User: The target is Partition protein C from Nitrosococcus.

Target sequence: MAESIDTPSLRVLAKVGAVEKVRIAGVPGGYAMVVCYGMSEKVLRVQRGPTRVFKSLDAAARFARGLGFSQCVLDLSDWPKSEPKNKFNEMR

Starting nanobody, numbered sequentially: QVQLVESGGGLVQAGGSLRLSCAASGSISNALFMGWYRQAPGKQRELVAAILGRQSANYADSVKGRFTLSRDNAKNTVYLQMNSLKPEDTAVYYCNVYSLGNYWGQGTQVTVSS

All structures and effects here are computed, and none has been confirmed by experiment.

What does Ile51Leu do in the binder's CDR2?

Model: It is predicted to be deleterious. Ile51 only grazes target Tyr37, yet with leucine the complex has no reliable pose. So faint a contact does not explain the loss, and the starting design remains the incumbent.

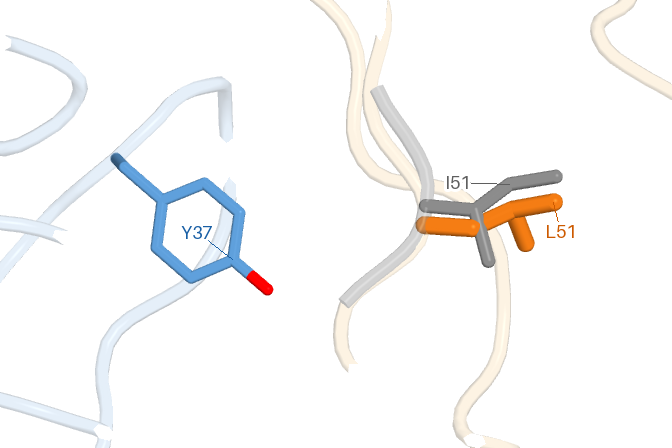
Ile51Leu beside target Tyr37, with the old side chain gray, the new one orange and target residues blue. The close-ups each come from a single predicted structure, whose polar contacts are dashed; the text counts only contacts that most of the models share.

User: And Gln55Asn, in the same loop?

Model: This too is predicted to be deleterious. Gln55 hydrogen bonds to target Lys42, whereas the variant cannot be placed with confidence. Asparagine keeps the amide but is one carbon shorter, so it may fall short of the lysine.

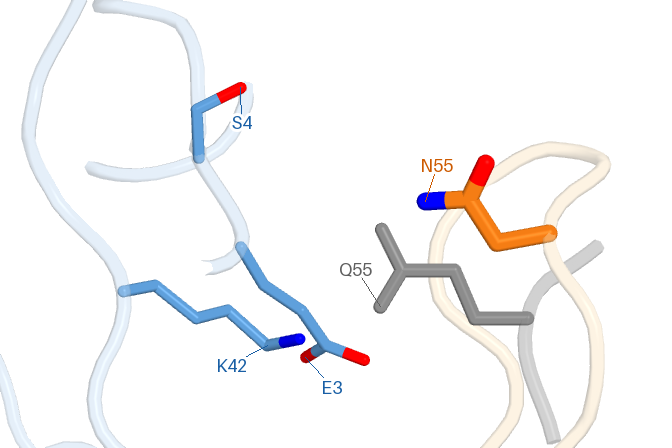
Gln55Asn with target Glu3, Ser4 and Lys42.

User: How does Asn58Leu fare in CDR2?

Model: The predicted effect is strongly deleterious. Asn58 rests against target Tyr37, and leucine leaves the binding mode uncertain. The two side chains are similar in size, which suggests that the polar amide matters here.

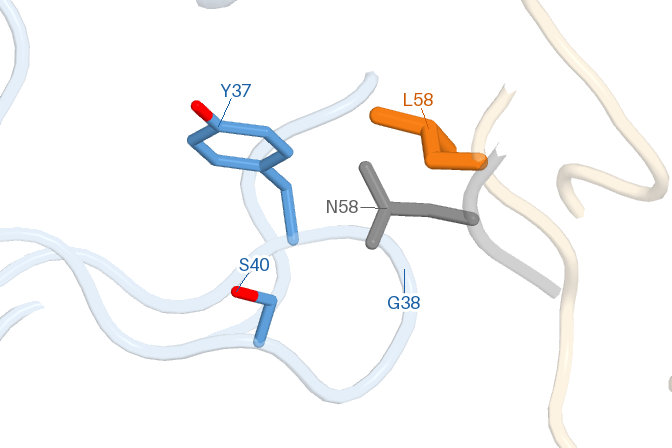
Asn58Leu with target Tyr37, Gly38 and Ser40.

User: What about Asn96Tyr in CDR3?

Model: It is predicted to be highly deleterious. Asn96 lies against Val16 in the target's helix, and no dependable pose emerges with tyrosine. The ring may be too large for that space.

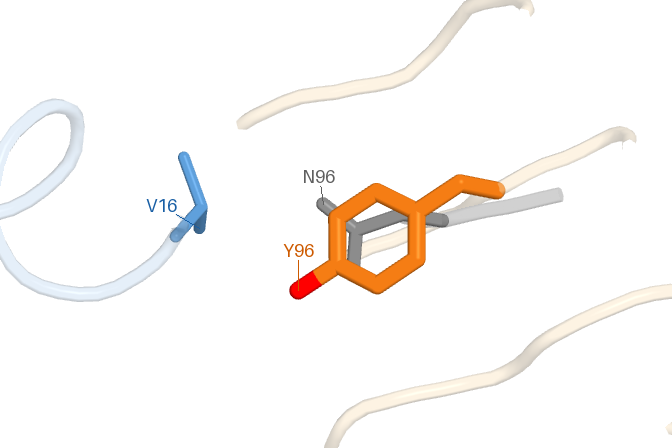
Asn96Tyr beside target Val16.

User: What happens with Ala50Tyr in CDR2?

Model: A large deleterious effect is predicted. Ala50 is just within reach of target Tyr37, and the variant has no settled placement. Plausibly, a bulky side chain takes up room that the target's own ring needs.

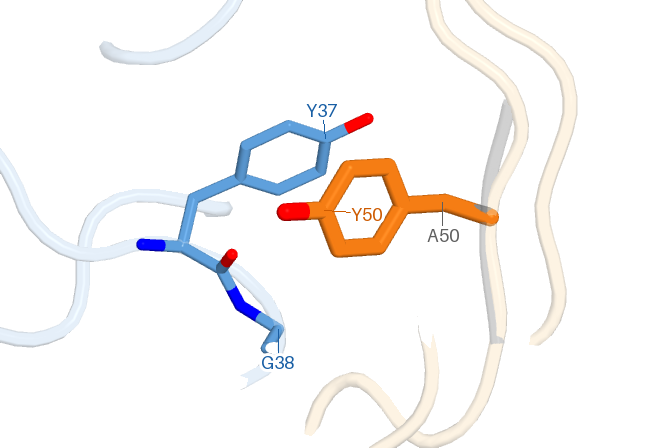
Ala50Tyr laid onto the incumbent's pose, with target Tyr37 and Gly38.

User: And Asn58Gly?

Model: That is predicted to be strongly deleterious. Glycine removes the side chain that meets target Tyr37, and the pose becomes unreliable. Since leucine is no substitute either, the position seems to need both asparagine's shape and its polarity.

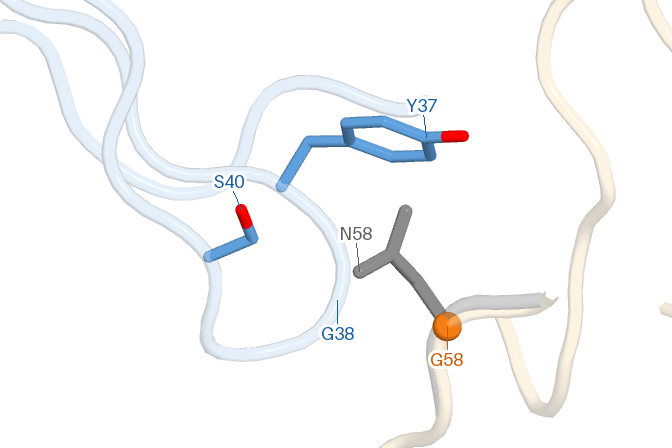
Asn58Gly laid onto the incumbent's pose, with target Tyr37, Gly38 and Ser40.

User: What of Tyr59Gln + Tyr98Arg, in CDR2 and CDR3?

Model: Together they are predicted to be severely deleterious. Tyr59 brushes target Gly38 and Met39, while Tyr98 covers Val12, Lys15 and Val16 on the target's helix. The variant yields no trustworthy pose. Arginine would replace an aromatic surface with a positive charge near that lysine, but neither mutation can be blamed separately.

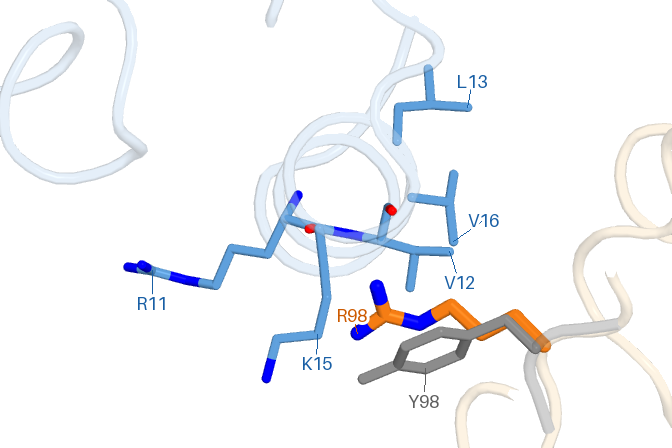
Tyr98Arg laid onto the incumbent's pose, with target Arg11, Val12, Leu13, Lys15 and Val16.

User: How about Asn102Ser in CDR3?

Model: The prediction is that it is deleterious. Asn102 makes only marginal contact with target Lys15 and Val16, and with serine the docking is uncertain. A shorter side chain may lose reach, though these contacts say little about the cause.

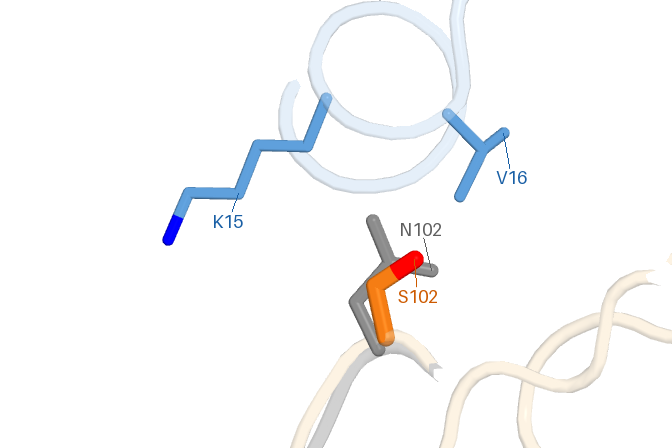
Asn102Ser with target Lys15 and Val16.

User: And Phe33Val + Gln55Trp, in CDR1 and CDR2?

Model: The pair is predicted to be highly deleterious. Phe33 nestles among target Leu13, Val16, Ala18 and Tyr37, and Gln55 bonds to target Lys42. No convincing pose remains. Valine may underfill the hydrophobic patch, and tryptophan is a poor hydrogen bond partner for lysine, so either could be responsible.

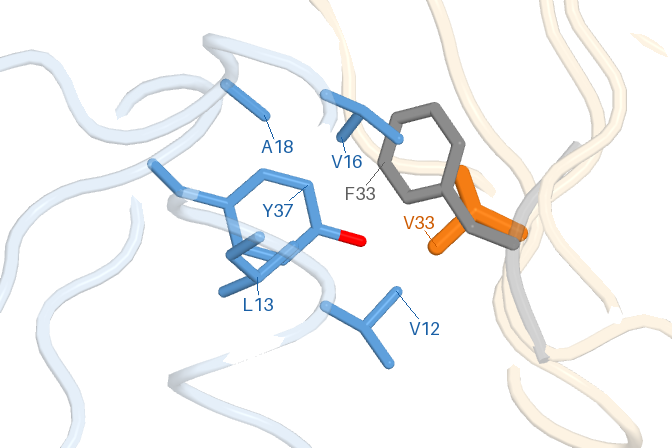
Phe33Val laid onto the incumbent's pose, with target Val12, Leu13, Val16, Ala18 and Tyr37.

User: What does Leu52Phe do in CDR2?

Model: Its predicted effect is strongly deleterious. Leu52 fits against target Leu13 and Tyr37, and its backbone hydrogen bonds to that tyrosine. Phenylalanine gives no reliable arrangement. It is also hydrophobic, so its larger, flatter shape is the likelier problem.

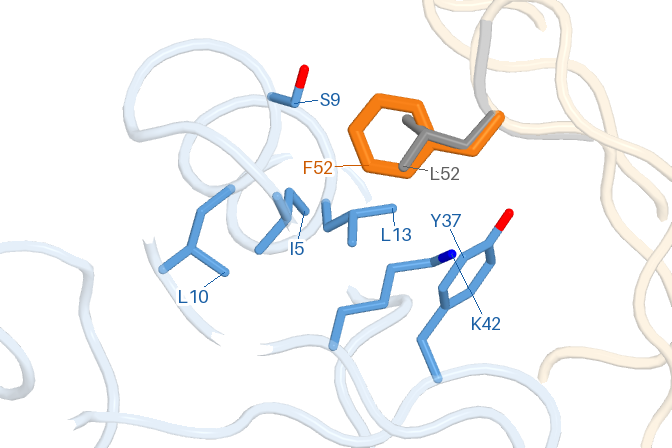
Leu52Phe laid onto the incumbent's pose, with target Ile5, Ser9, Leu10, Leu13, Tyr37 and Lys42.

User: What about Leu32Glu in CDR1?

Model: It is predicted to be beneficial, and this variant becomes the incumbent. Glutamate leans on target Val12 just as leucine does. The new contacts appear in the binder's CDR3, where Tyr98 hydrogen bonds to target Lys15 and Asn102 to that lysine's backbone. A negative charge may suit a target helix bearing Arg11 and Lys15, although Glu32 forms no salt bridge and the link to those new bonds is unclear.

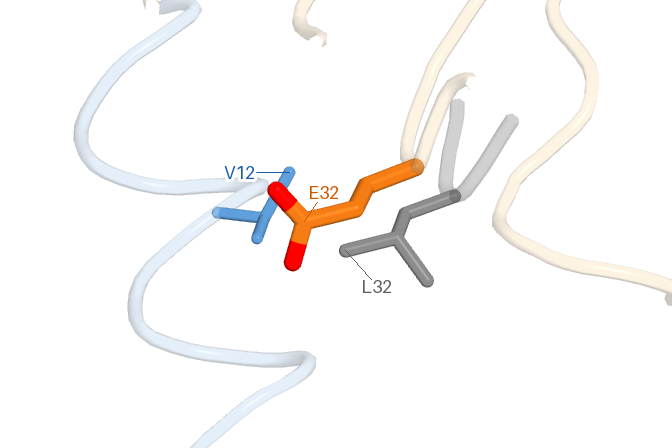
Leu32Glu beside target Val12.

User: How does Asn58Glu fare on that background?

Model: It is predicted to be deleterious, so the incumbent stands. In the incumbent, Asn58 touches target Tyr37 and hydrogen bonds to the backbone of target Tyr37 and Met39. Glutamate instead forms a salt bridge with target Lys42, but sits near the like charge of target Glu3.

The binder's Ala50 and Leu52 also lose their packing against target Tyr37, and its Tyr59 loses a backbone bond to target Met39. One salt bridge apparently cannot repay these losses.

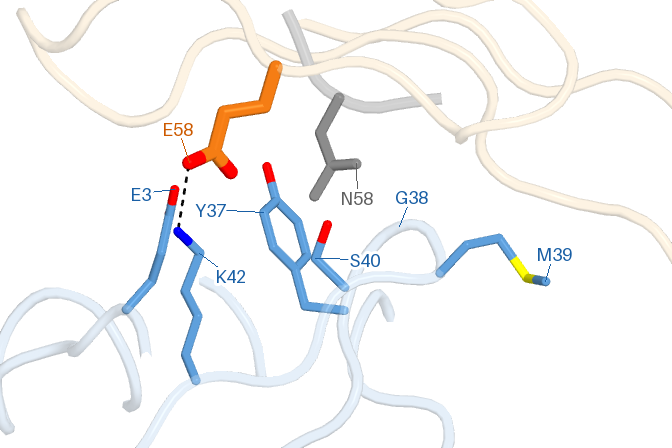
Asn58Glu with target Glu3, Tyr37, Gly38, Met39, Ser40 and Lys42.

User: And Ala50Gly + Ser99Val, in CDR2 and CDR3?

Model: The combination is predicted to be beneficial, and both mutations join the incumbent. Where Ala50 presses on target Tyr37, Gly50 hydrogen bonds to it through the backbone. Removing the methyl group may let the ring settle closer, consistent with the poor result for tyrosine here. Neither serine nor valine at binder position 99 keeps a steady target contact, but the credit cannot be divided without single mutants.

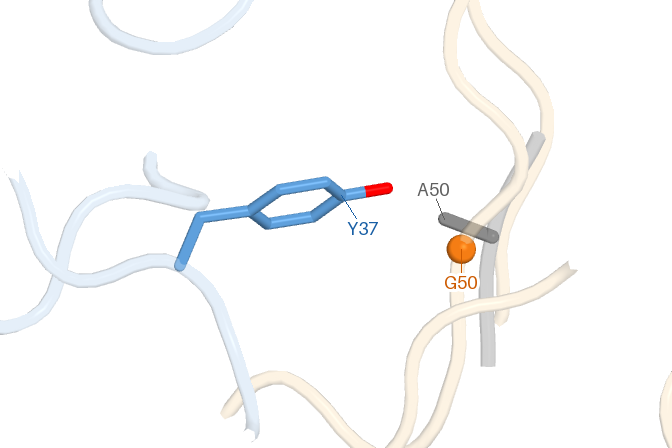
Ala50Gly beside target Tyr37.

User: What happens with Tyr59Trp in CDR2?

Model: A deleterious effect is predicted, leaving the incumbent unchanged. Tyrosine and tryptophan make the same backbone-to-backbone hydrogen bond with target Met39, so the contacts do not account for the difference.

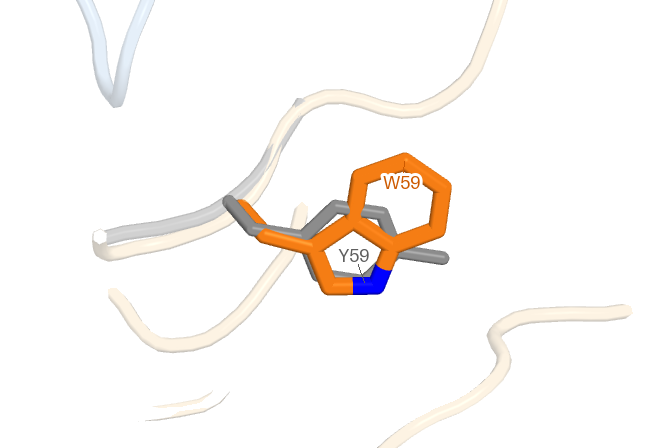
Tyr59Trp, with no target residue close enough to be drawn.

User: And Gln55Glu?

Model: This is predicted to be beneficial and carries forward into the incumbent. The hydrogen bond from Gln55 to target Lys42 becomes a salt bridge. Glutamate keeps the length that asparagine lacks and adds a complementary charge, which probably explains the gain.

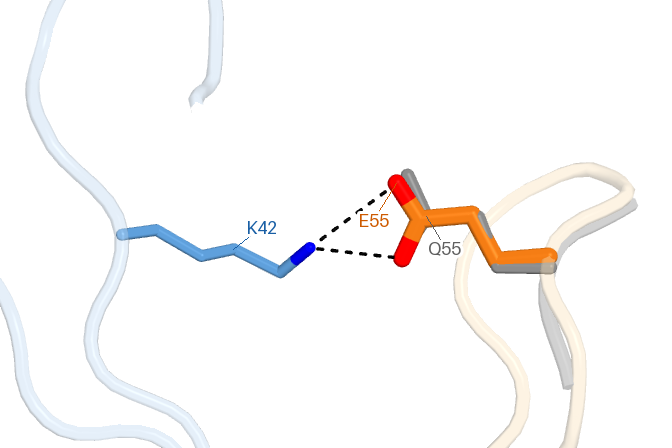
Gln55Glu beside target Lys42.

User: What does Phe33Gly do?

Model: It is predicted to be severely deleterious and is not kept. Glycine removes the ring that spans target Leu13, Val16, Ala18 and Tyr37, and the complex has no dependable pose. As a single mutation, it supports the idea that this patch needs a large hydrophobic side chain.

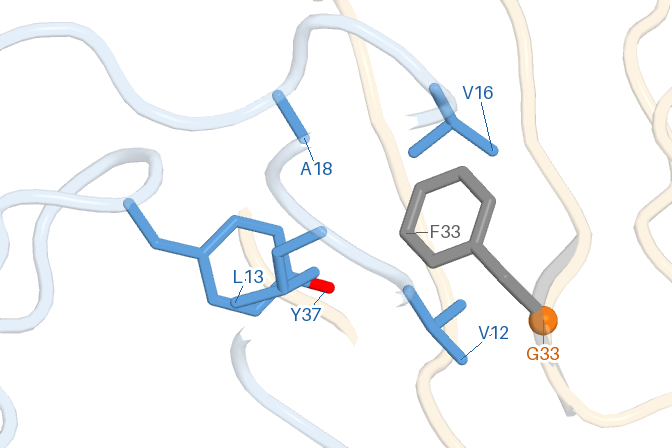
Phe33Gly laid onto the incumbent's pose, with target Val12, Leu13, Val16, Ala18 and Tyr37.

User: Which design is best overall?

Model: The incumbent, with Leu32Glu + Ala50Gly + Gln55Glu + Ser99Val. It is predicted to be far better than the start, and its interface is modelled with confidence.

Final sequence: QVQLVESGGGLVQAGGSLRLSCAASGSISNAEFMGWYRQAPGKQRELVAGILGRESANYADSVKGRFTLSRDNAKNTVYLQMNSLKPEDTAVYYCNVYVLGNYWGQGTQVTVSS

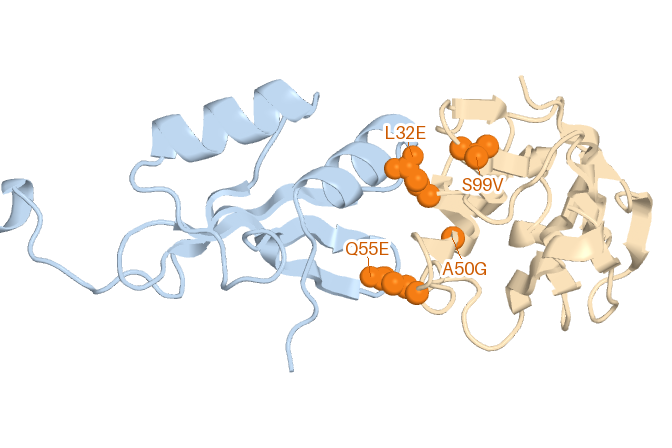
The whole final complex, with the target pale blue, the binder pale orange and the side chains that differ from the start as orange spheres.

User: What does this target want from a binder?

Model: The predictions favor a close hydrophobic fit bordered by polar contacts. The binder's Phe33 and Leu52 cover the patch around target Leu13 and Tyr37, with framework Leu47 also against that tyrosine. Position 50 seems best kept very small.

Along the target's helix, they favor the binder's Glu32 against Val12, a compact Asn96 against Val16, and Tyr98 and Asn102 hydrogen bonding to Lys15. The binder's own Tyr37 bonds to the backbone of target Val16.

From target Tyr37 to Lys42, they favor a neutral amide at binder position 58, bonding to the target's backbone and Ser40, with the binder's Tyr59 backbone paired to Met39. Target Lys42 is best met by glutamate at binder position 55.

They disfavor aromatic rings at binder positions 50, 52 and 96, shorter side chains at 33, 55 and 102, and leucine, glycine or glutamate at 58. Even conservative swaps at 51 and 59 are predicted to be costly.